Scientist: The target is the divalent-cation tolerance protein CutA, from the Parcubacteria group.

Target sequence: MTILYLVAANESEADEIAASLLEQKLIACAKKFETKSIFRWQGEIKKASEVILLLETEDRLFDEIEKEIAKVHSHKTFVLASIPTDKVSRGVKEWLEEELKQP

Starting antibody Fv, numbered sequentially along each chain: VH: EVQLLESGGGLVQPGGSLRLSCAASGFLFGYWAMSWVRQAPGKGLEWVSAISASGGSTYYADSVKGRFTISRDNSKNTLYLQMNSLRAEDTAVYYCAKVTLLRRAMSFWGQGTLVTVSS VL: DIVMTQSPDSLAVSLGERATINCKSSQSLFDSDYERDALAWYQQKPGQPPKLLIYWASTRNSGVPDRFSGSGSGTDFTLTISSLQAEDVAVYYCQQSYSDLVTFGQGTKVEIK

Structure prediction before any mutation:
Amino acid sequence: MTILYLVAANESEADEIAASLLEQKLIACAKKFETKSIFRWQGEIKKASEVILLLETEDRLFDEIEKEIAKVHSHKTFVLASIPTDKVSRGVKEWLEEELKQP
Amino acid sequence: EVQLLESGGGLVQPGGSLRLSCAASGFLFGYWAMSWVRQAPGKGLEWVSAISASGGSTYYADSVKGRFTISRDNSKNTLYLQMNSLRAEDTAVYYCAKVTLLRRAMSFWGQGTLVTVSS
Amino acid sequence: DIVMTQSPDSLAVSLGERATINCKSSQSLFDSDYERDALAWYQQKPGQPPKLLIYWASTRNSGVPDRFSGSGSGTDFTLTISSLQAEDVAVYYCQQSYSDLVTFGQGTKVEIK
């Protein structure tokens, strides 16, 4: 199992991205969190309200997921980071094999 | 696969009413905005109405505002168009369309249902 | 409302030749948040519903052949079919969704010469 960390600009963007990836079997689950960000941009410190998605999938699907998000994300440069897992609880591996797009 | 099936079209007299339905399957209906688009015989496409994924926001073309009401039931995967005070110029094939807001486009269209308003 | 004007109203093109359809909007369609123009192209074959070809002015929808391309920005947009095939006989529509009040161009009929 790989967890992908994605930052979306707002709830509408997060929801459509998650729905699209689920419908294409590129992810098995999306966890959505509203957040307030403080960040550096063009020499300044900025604030924004954003949405974090944690996407539960497999590493083999990363490139395809990135391509799909790039088609629709409001920012041309967006944060998508892969977080590998070591161990998962019983049944999770089988669930991912059943629900995700086959190799 | 995505399927949209319109129904409820037919022949109606001027001043009458019809309710169109669009049954959706093959996608997470409650996550997508939806639209109605119509096409009069031999004419081009005319946008009629749109509704947000939740149903919280609705939009209407000026030509139908006050007479038509778009609605949805996400538990039944169904989009509706209530058409009141029908006029001859409302005669058209009515298409149900899945809206992809992040693409600013209607990504999938049904086959349409014919509404004829005539004496 | 944003008025969408297509030209020509119809055109006849020899098989294998280039077809060019123009679309002009009454105001800029540039979305500053997405840094893209809110312009889509649809194909409608006789007796069929419309099919999405191009979105964001130049992005080809999945499954659309490479011979279809969109270009332009601001108020002036073009759909190009680089090598017309028999199955491309259709009416083509541009559409703006910059506004919540969507509008279509009047359509352009493409025929084989």

All structures and binding outcomes here come from computation, not experiment.

Do VH T100D, VH L102F and VL E35R together make the association less stable?

Colleague: Yes, it is predicted to be far less stable. In the baseline, VH L102 in CDR-H3 rests against target E13, E16 and V72, with a backbone hydrogen bond to E16. VH T100 only grazes target E16, and VL E35 grazes target K76. The candidate has no reliable pose. Both new charges match those of their target neighbours, so repulsion is plausible, but no single substitution can be blamed.

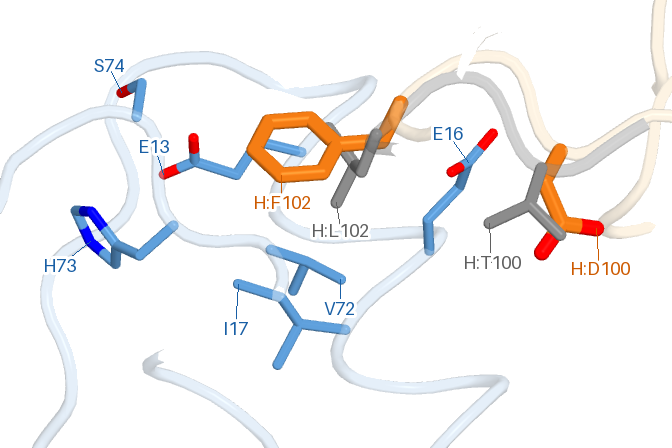
VH L102F and T100D near target E13, E16 and V72, with old side chains gray, new ones orange and target residues blue. The close-ups each come from a single predicted structure, whose polar contacts are dashed; the description keeps to bonds found in a majority of the models.

Scientist: With VL Y34F, does the binder hold the target more firmly?

Colleague: No, the predicted hold is about as firm as before. Either ring at this CDR-L1 position lies against target S74, so the hydroxyl seems dispensable here. We keep the tyrosine.

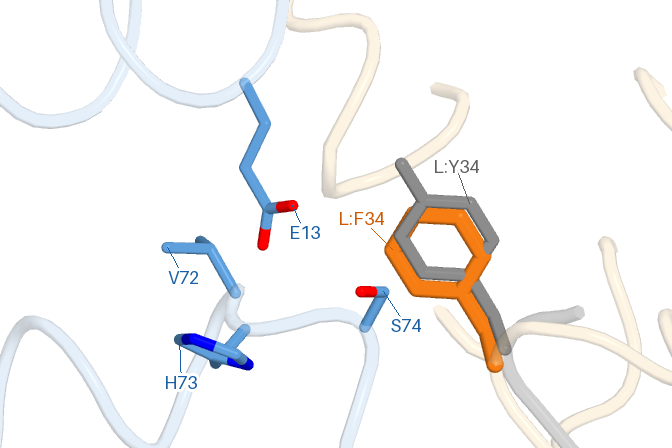
VL Y34F beside target V72, H73 and S74.

Scientist: Are VH Y31P, VH L102F and VL R36T likely to compromise the hold?

Colleague: Yes, severely, according to the prediction. They replace a ring lying on target D15 and A19, the CDR-H3 leucine, and an arginine that hydrogen-bonds to the backbone of target K71 and H73. No dependable pose emerges, and the three effects cannot be separated.

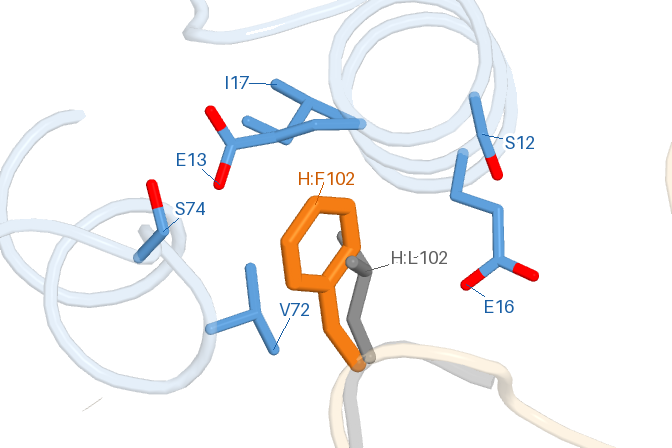
VH L102F near target E13, E16 and V72, with the candidate overlaid on the baseline pose.

Scientist: Does the VH A53S candidate lose grip?

Colleague: No, its modelled grip stays about the same. Neither residue at this CDR-H2 position makes steady contact with the target, so the added hydroxyl has no partner there. The alanine stays.

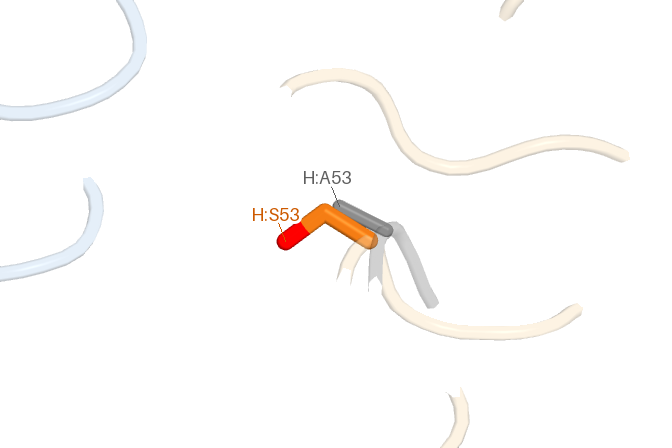
VH A53S, with no target residue close enough to be drawn.

Scientist: How does VH L102E alter the interaction?

Colleague: The predicted interaction is diminished, and we keep the leucine. It sits against target E13 and E16, where another acid may be repelled in this arrangement. That is an inference, since the glutamate candidate cannot be placed with confidence.

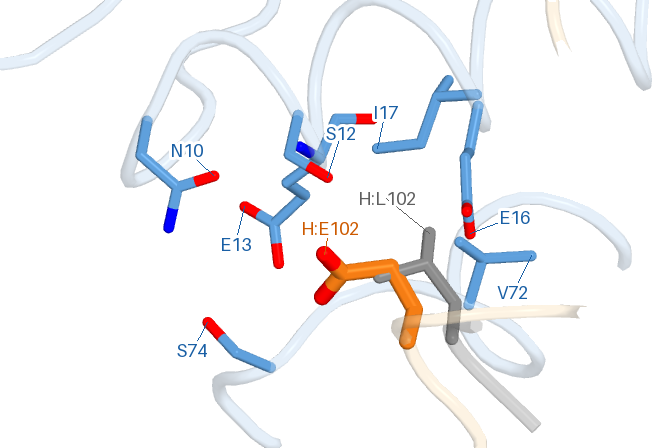
VH L102E near target E13, E16 and V72.

Scientist: After VH W32Y, does the binder attach better?

Colleague: No, it is expected to attach about as before. Tyrosine preserves this CDR-H1 position's packing on target E16, A19 and E23 and its hydrogen bond to E23. The contact with target S20 goes, as does the salt bridge from VH K98 to target E23, apparently at little cost. The baseline retains tryptophan.

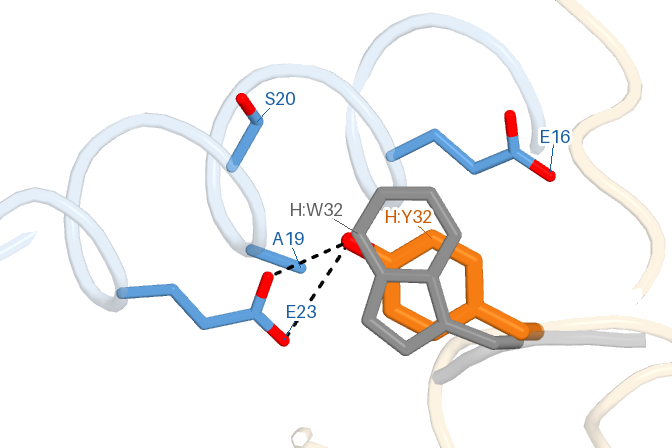
VH W32Y against target E16, A19, S20 and E23.

Scientist: Do VH L28I, VH L102W and VL Y55R destabilize the association?

Colleague: Yes, the computed association is much less stable. In the baseline, VH L28 nestles against target A19, L22 and E23, while the framework residue VL Y55 only brushes target K71. Tryptophan may crowd the leucine's site at VH 102, and arginine may repel that lysine, but without a trustworthy pose the cause stays open.

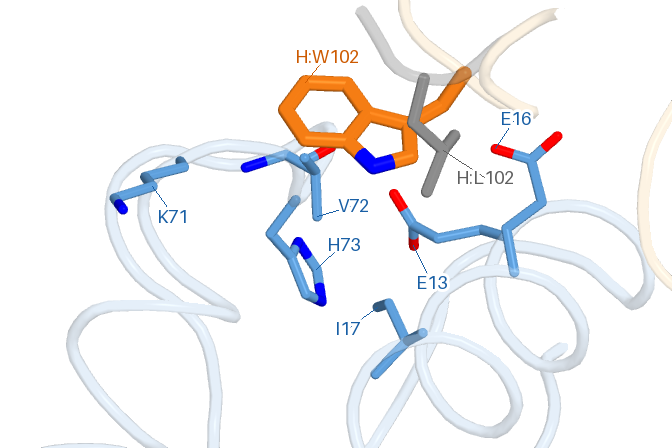
VH L102W near target E13, E16 and V72, with the candidate superimposed on the baseline pose.

Scientist: Do VH Y31G, VL D33R and VL Y34F give a firmer hold?

Colleague: Yes, the predicted hold is firmer, and this becomes the baseline. VL D33 barely reaches target S74, whereas arginine hydrogen-bonds to it and forms a salt bridge with target E13, suiting this acidic surface. VL F34 still lies on target S74. Glycine gives up the VH 31 ring's packing, and VH L102 gains contact with target I17. The VH K98 salt bridge and the VL R36 bond to target H73 disappear. The gain belongs to the three substitutions as a set.

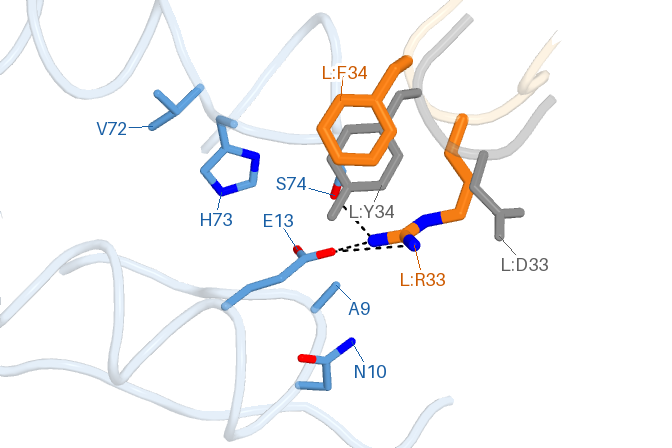
VL D33R and Y34F near target E13, H73 and S74.

Scientist: Is VH F27K likely to compromise the hold?

Colleague: Yes, badly, in the prediction, so it is dropped. The phenylalanine hardly meets target E23, and the lysine candidate has no reliable pose, so the contacts don't explain the loss. This ring commonly supports CDR-H1 from within, and lysine may disturb the loop.

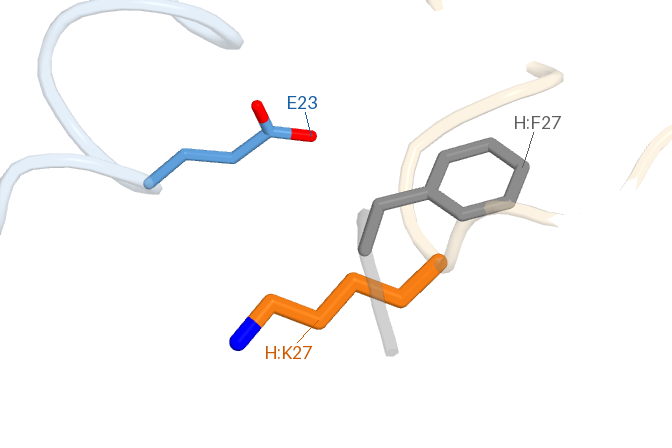
VH F27K near target E23.

Scientist: Does the VL R33F candidate lose grip?

Colleague: Yes, its predicted grip loosens greatly, and no convincing pose remains. Phenylalanine can supply neither the salt bridge to target E13 nor the side-chain hydrogen bond to target S74. That suggests arginine's charge and hydrogen bonding matter more than bulk alone, and it stays.

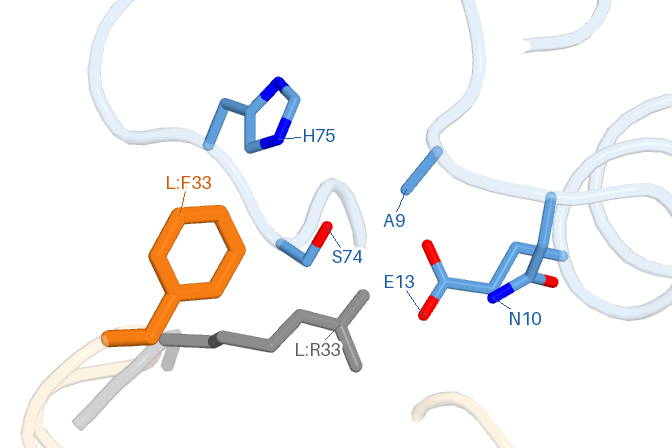
VL R33F near target E13 and S74, with the candidate laid onto the baseline pose.

Scientist: What does going back with VL F34Y do to the interaction?

Colleague: It diminishes the modelled interaction. Tyrosine still rests on target S74, but VH W32 loses target S20 and VH L102 loses target I17. The two rings are interchangeable in the starting design, so the preference for phenylalanine seems to depend on the accompanying substitutions, perhaps through a small shift in seating. We keep phenylalanine.

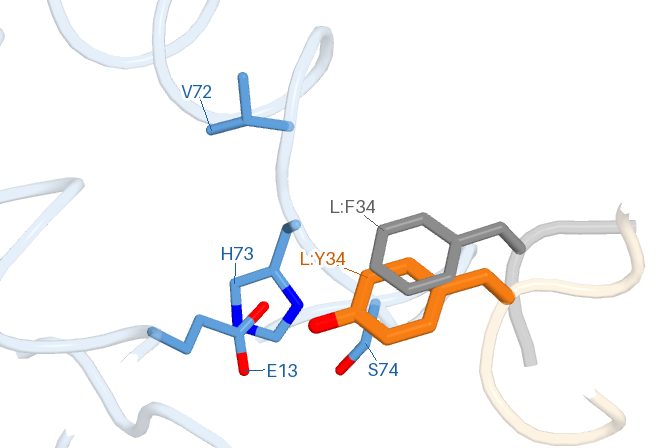
VL F34Y beside target E13, V72 and S74.

Scientist: On this baseline, does VH A53S make the binder attach better?

Colleague: Yes, it is predicted to attach better, and we carry it forward. The alanine now just reaches target D15, and serine both packs against that aspartate and hydrogen-bonds to it. VH G31 gains a backbone-to-backbone hydrogen bond with target E16, though VL R33 loses its bond to target S74. Removing the ring at VH 31 may be what brings a partner within the serine's reach.

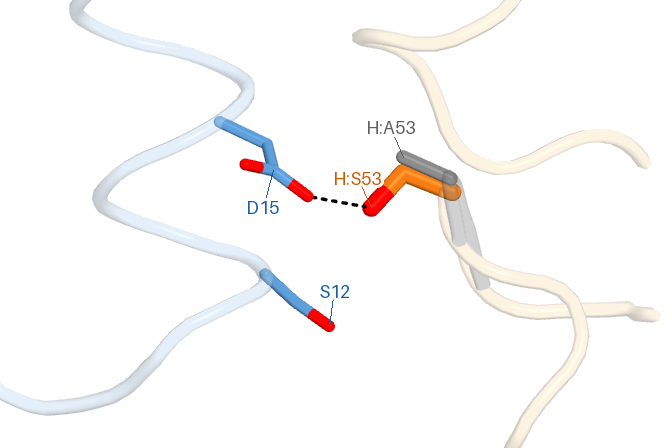
VH A53S near target S12 and D15.

Scientist: Does VH G31W make the association less stable?

Colleague: Yes, far less stable in the prediction. Tryptophan lies on target D15 and A19, as the original tyrosine does, but the glycine's backbone bond to target E16 goes, along with both contacts from VH S53 to target D15. A new bond from VL R36 to the target K71 backbone doesn't compensate. A large ring probably holds these loops away from the helix, so glycine stays.

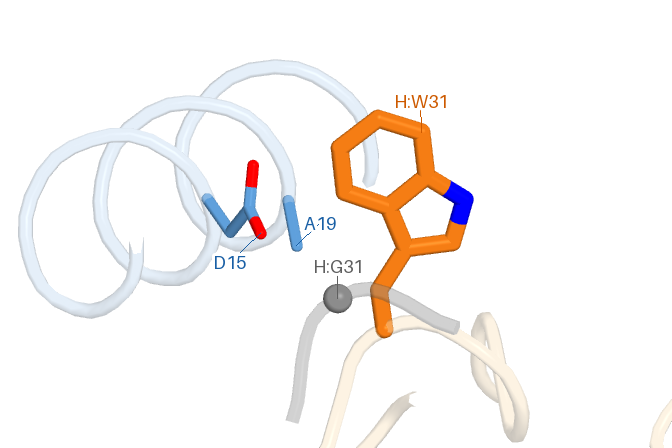
VH G31W against target D15 and A19.

Scientist: With VH L102E in this setting, is the hold firmer?

Colleague: Yes, the computed hold is firmer, giving a new baseline. Glutamate keeps the backbone bond to target E16 but trades the leucine's packing on target E13, E16, I17 and V72 for packing on K71, despite the like charge of nearby E68. VH L101 now rests on target E16 and V72, and VH S54 hydrogen-bonds to target E11. VH W32 lets go of target E23, and VL R33 loses its salt bridge to target E13.

The binder appears to settle differently, with the acid beside a lysine. Since the same substitution is predicted to hurt the starting design, its benefit presumably relies on the intervening changes.

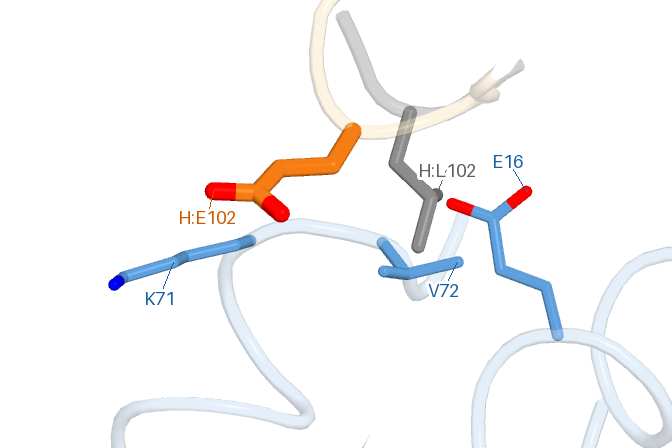
VH L102E near target E16, K71 and V72, with the previous binder laid onto the new pose.

Scientist: Is VH E102D likely to compromise the hold?

Colleague: Yes, the predicted loss is large. Aspartate retains the backbone bond and the contact with target K71, but its charge lies near target E16 rather than E68. VL R33 loses its bond to the target A70 backbone and its packing on K76, and VL F34 loses target K71, although VH W32 regains its bond to target E23. The shorter side chain probably misplaces the charge, so we keep glutamate.

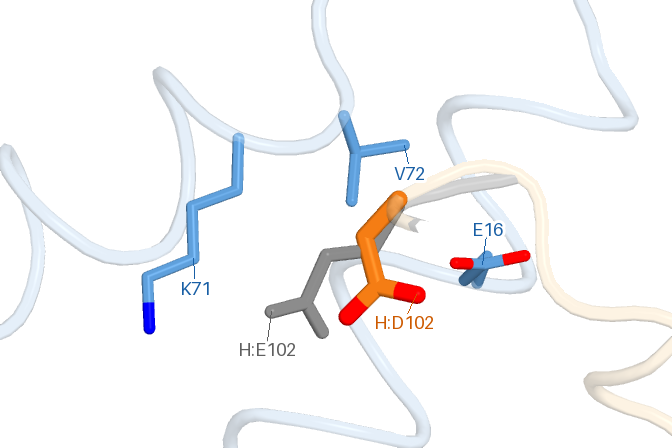
VH E102D near target E16, K71 and V72.

Scientist: Does a candidate with VH L28K, VH E102K and VL F34W lose grip?

Colleague: Yes, its expected grip is far looser, with no credible pose. It puts a charge where leucine packs on target A19 and L22, brings a lysine next to target K71, and enlarges the ring now resting on target K71 and V72. Any of these could contribute, and none is kept.

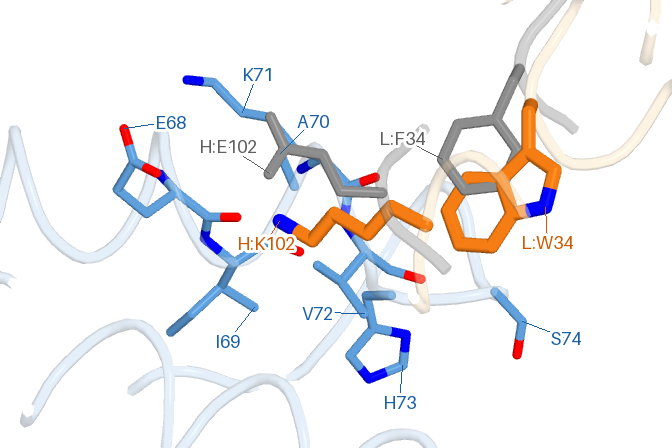
VH E102K and VL F34W near target E68, K71 and V72, with the candidate overlaid on the baseline pose.

Scientist: How does VL F34I by itself alter the interaction?

Colleague: The predicted interaction is greatly diminished. Phenylalanine covers target K71 and V72, whereas isoleucine makes no lasting contact. VH L101 also loses target S12 and V72, and VL R33 its bond to target A70, while the VH W32 bond to target E23 returns. Hydrophobicity alone seems insufficient without the ring's reach and flat face, so phenylalanine stays.

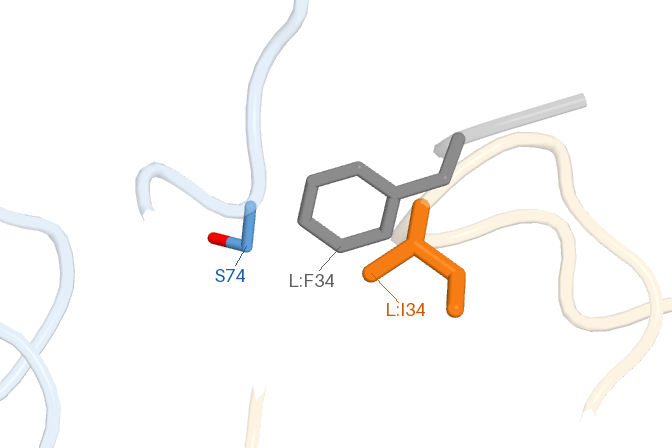
VL F34I near target S74, with the baseline binder laid onto the new pose.

Scientist: After VH L101G, does the binder attach better?

Colleague: No, it is predicted to attach far less well, and its pose becomes uncertain. The leucine fits against target S12, E16 and V72 and makes a backbone bond to E16. Glycine removes that side-chain packing and probably makes CDR-H3 floppier. The leucine stays.

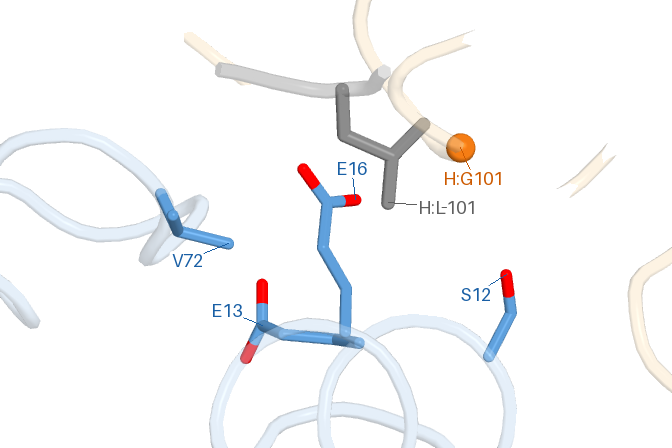
VH L101G near target S12, E16 and V72.

Scientist: Which design is best overall?

Colleague: The one carrying VH Y31G, A53S and L102E with VL D33R and Y34F. It is predicted to bind far better than the start, with a confidently modelled interface.

Its sequence is: VH: EVQLLESGGGLVQPGGSLRLSCAASGFLFGGWAMSWVRQAPGKGLEWVSAISSSGGSTYYADSVKGRFTISRDNSKNTLYLQMNSLRAEDTAVYYCAKVTLERRAMSFWGQGTLVTVSS VL: DIVMTQSPDSLAVSLGERATINCKSSQSLFDSRFERDALAWYQQKPGQPPKLLIYWASTRNSGVPDRFSGSGSGTDFTLTISSLQAEDVAVYYCQQSYSDLVTFGQGTKVEIK

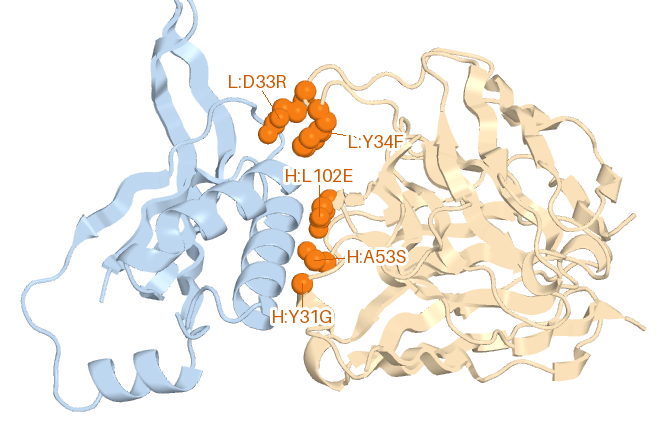
The whole final complex, with the target pale blue, the binder pale orange and side chains that differ from the start as orange spheres.

Scientist: What does this target want from a binder?

Colleague: The predictions favor covering two patches. Along the helix from target E11 to E23, they favor leucines at VH 28 and 101, an aromatic at VH 32, glycine at VH 31 for close approach, and serines at VH 53 and 54 to bond with target D15 and E11. Target E16 is central, making hydrogen bonds with the backbones of VH 31, 101 and 102.

From target A70 to K76, they favor arginine at VL 33, which now bonds to the backbone of target A70, H73, S74 and H75. Phenylalanine at VL 34 covers target K71 and V72, and glutamate at VL 35 pairs with target K76. Glutamate at VH 102 lies on target K71, but is favored only with the other substitutions in place.

They argue against bulk at VH 31 in this arrangement, lysine at VH 27, glycine at VH 101, aspartate at VH 102, and replacing the VL 33 arginine or VL 34 ring with a side chain that cannot make the same contacts.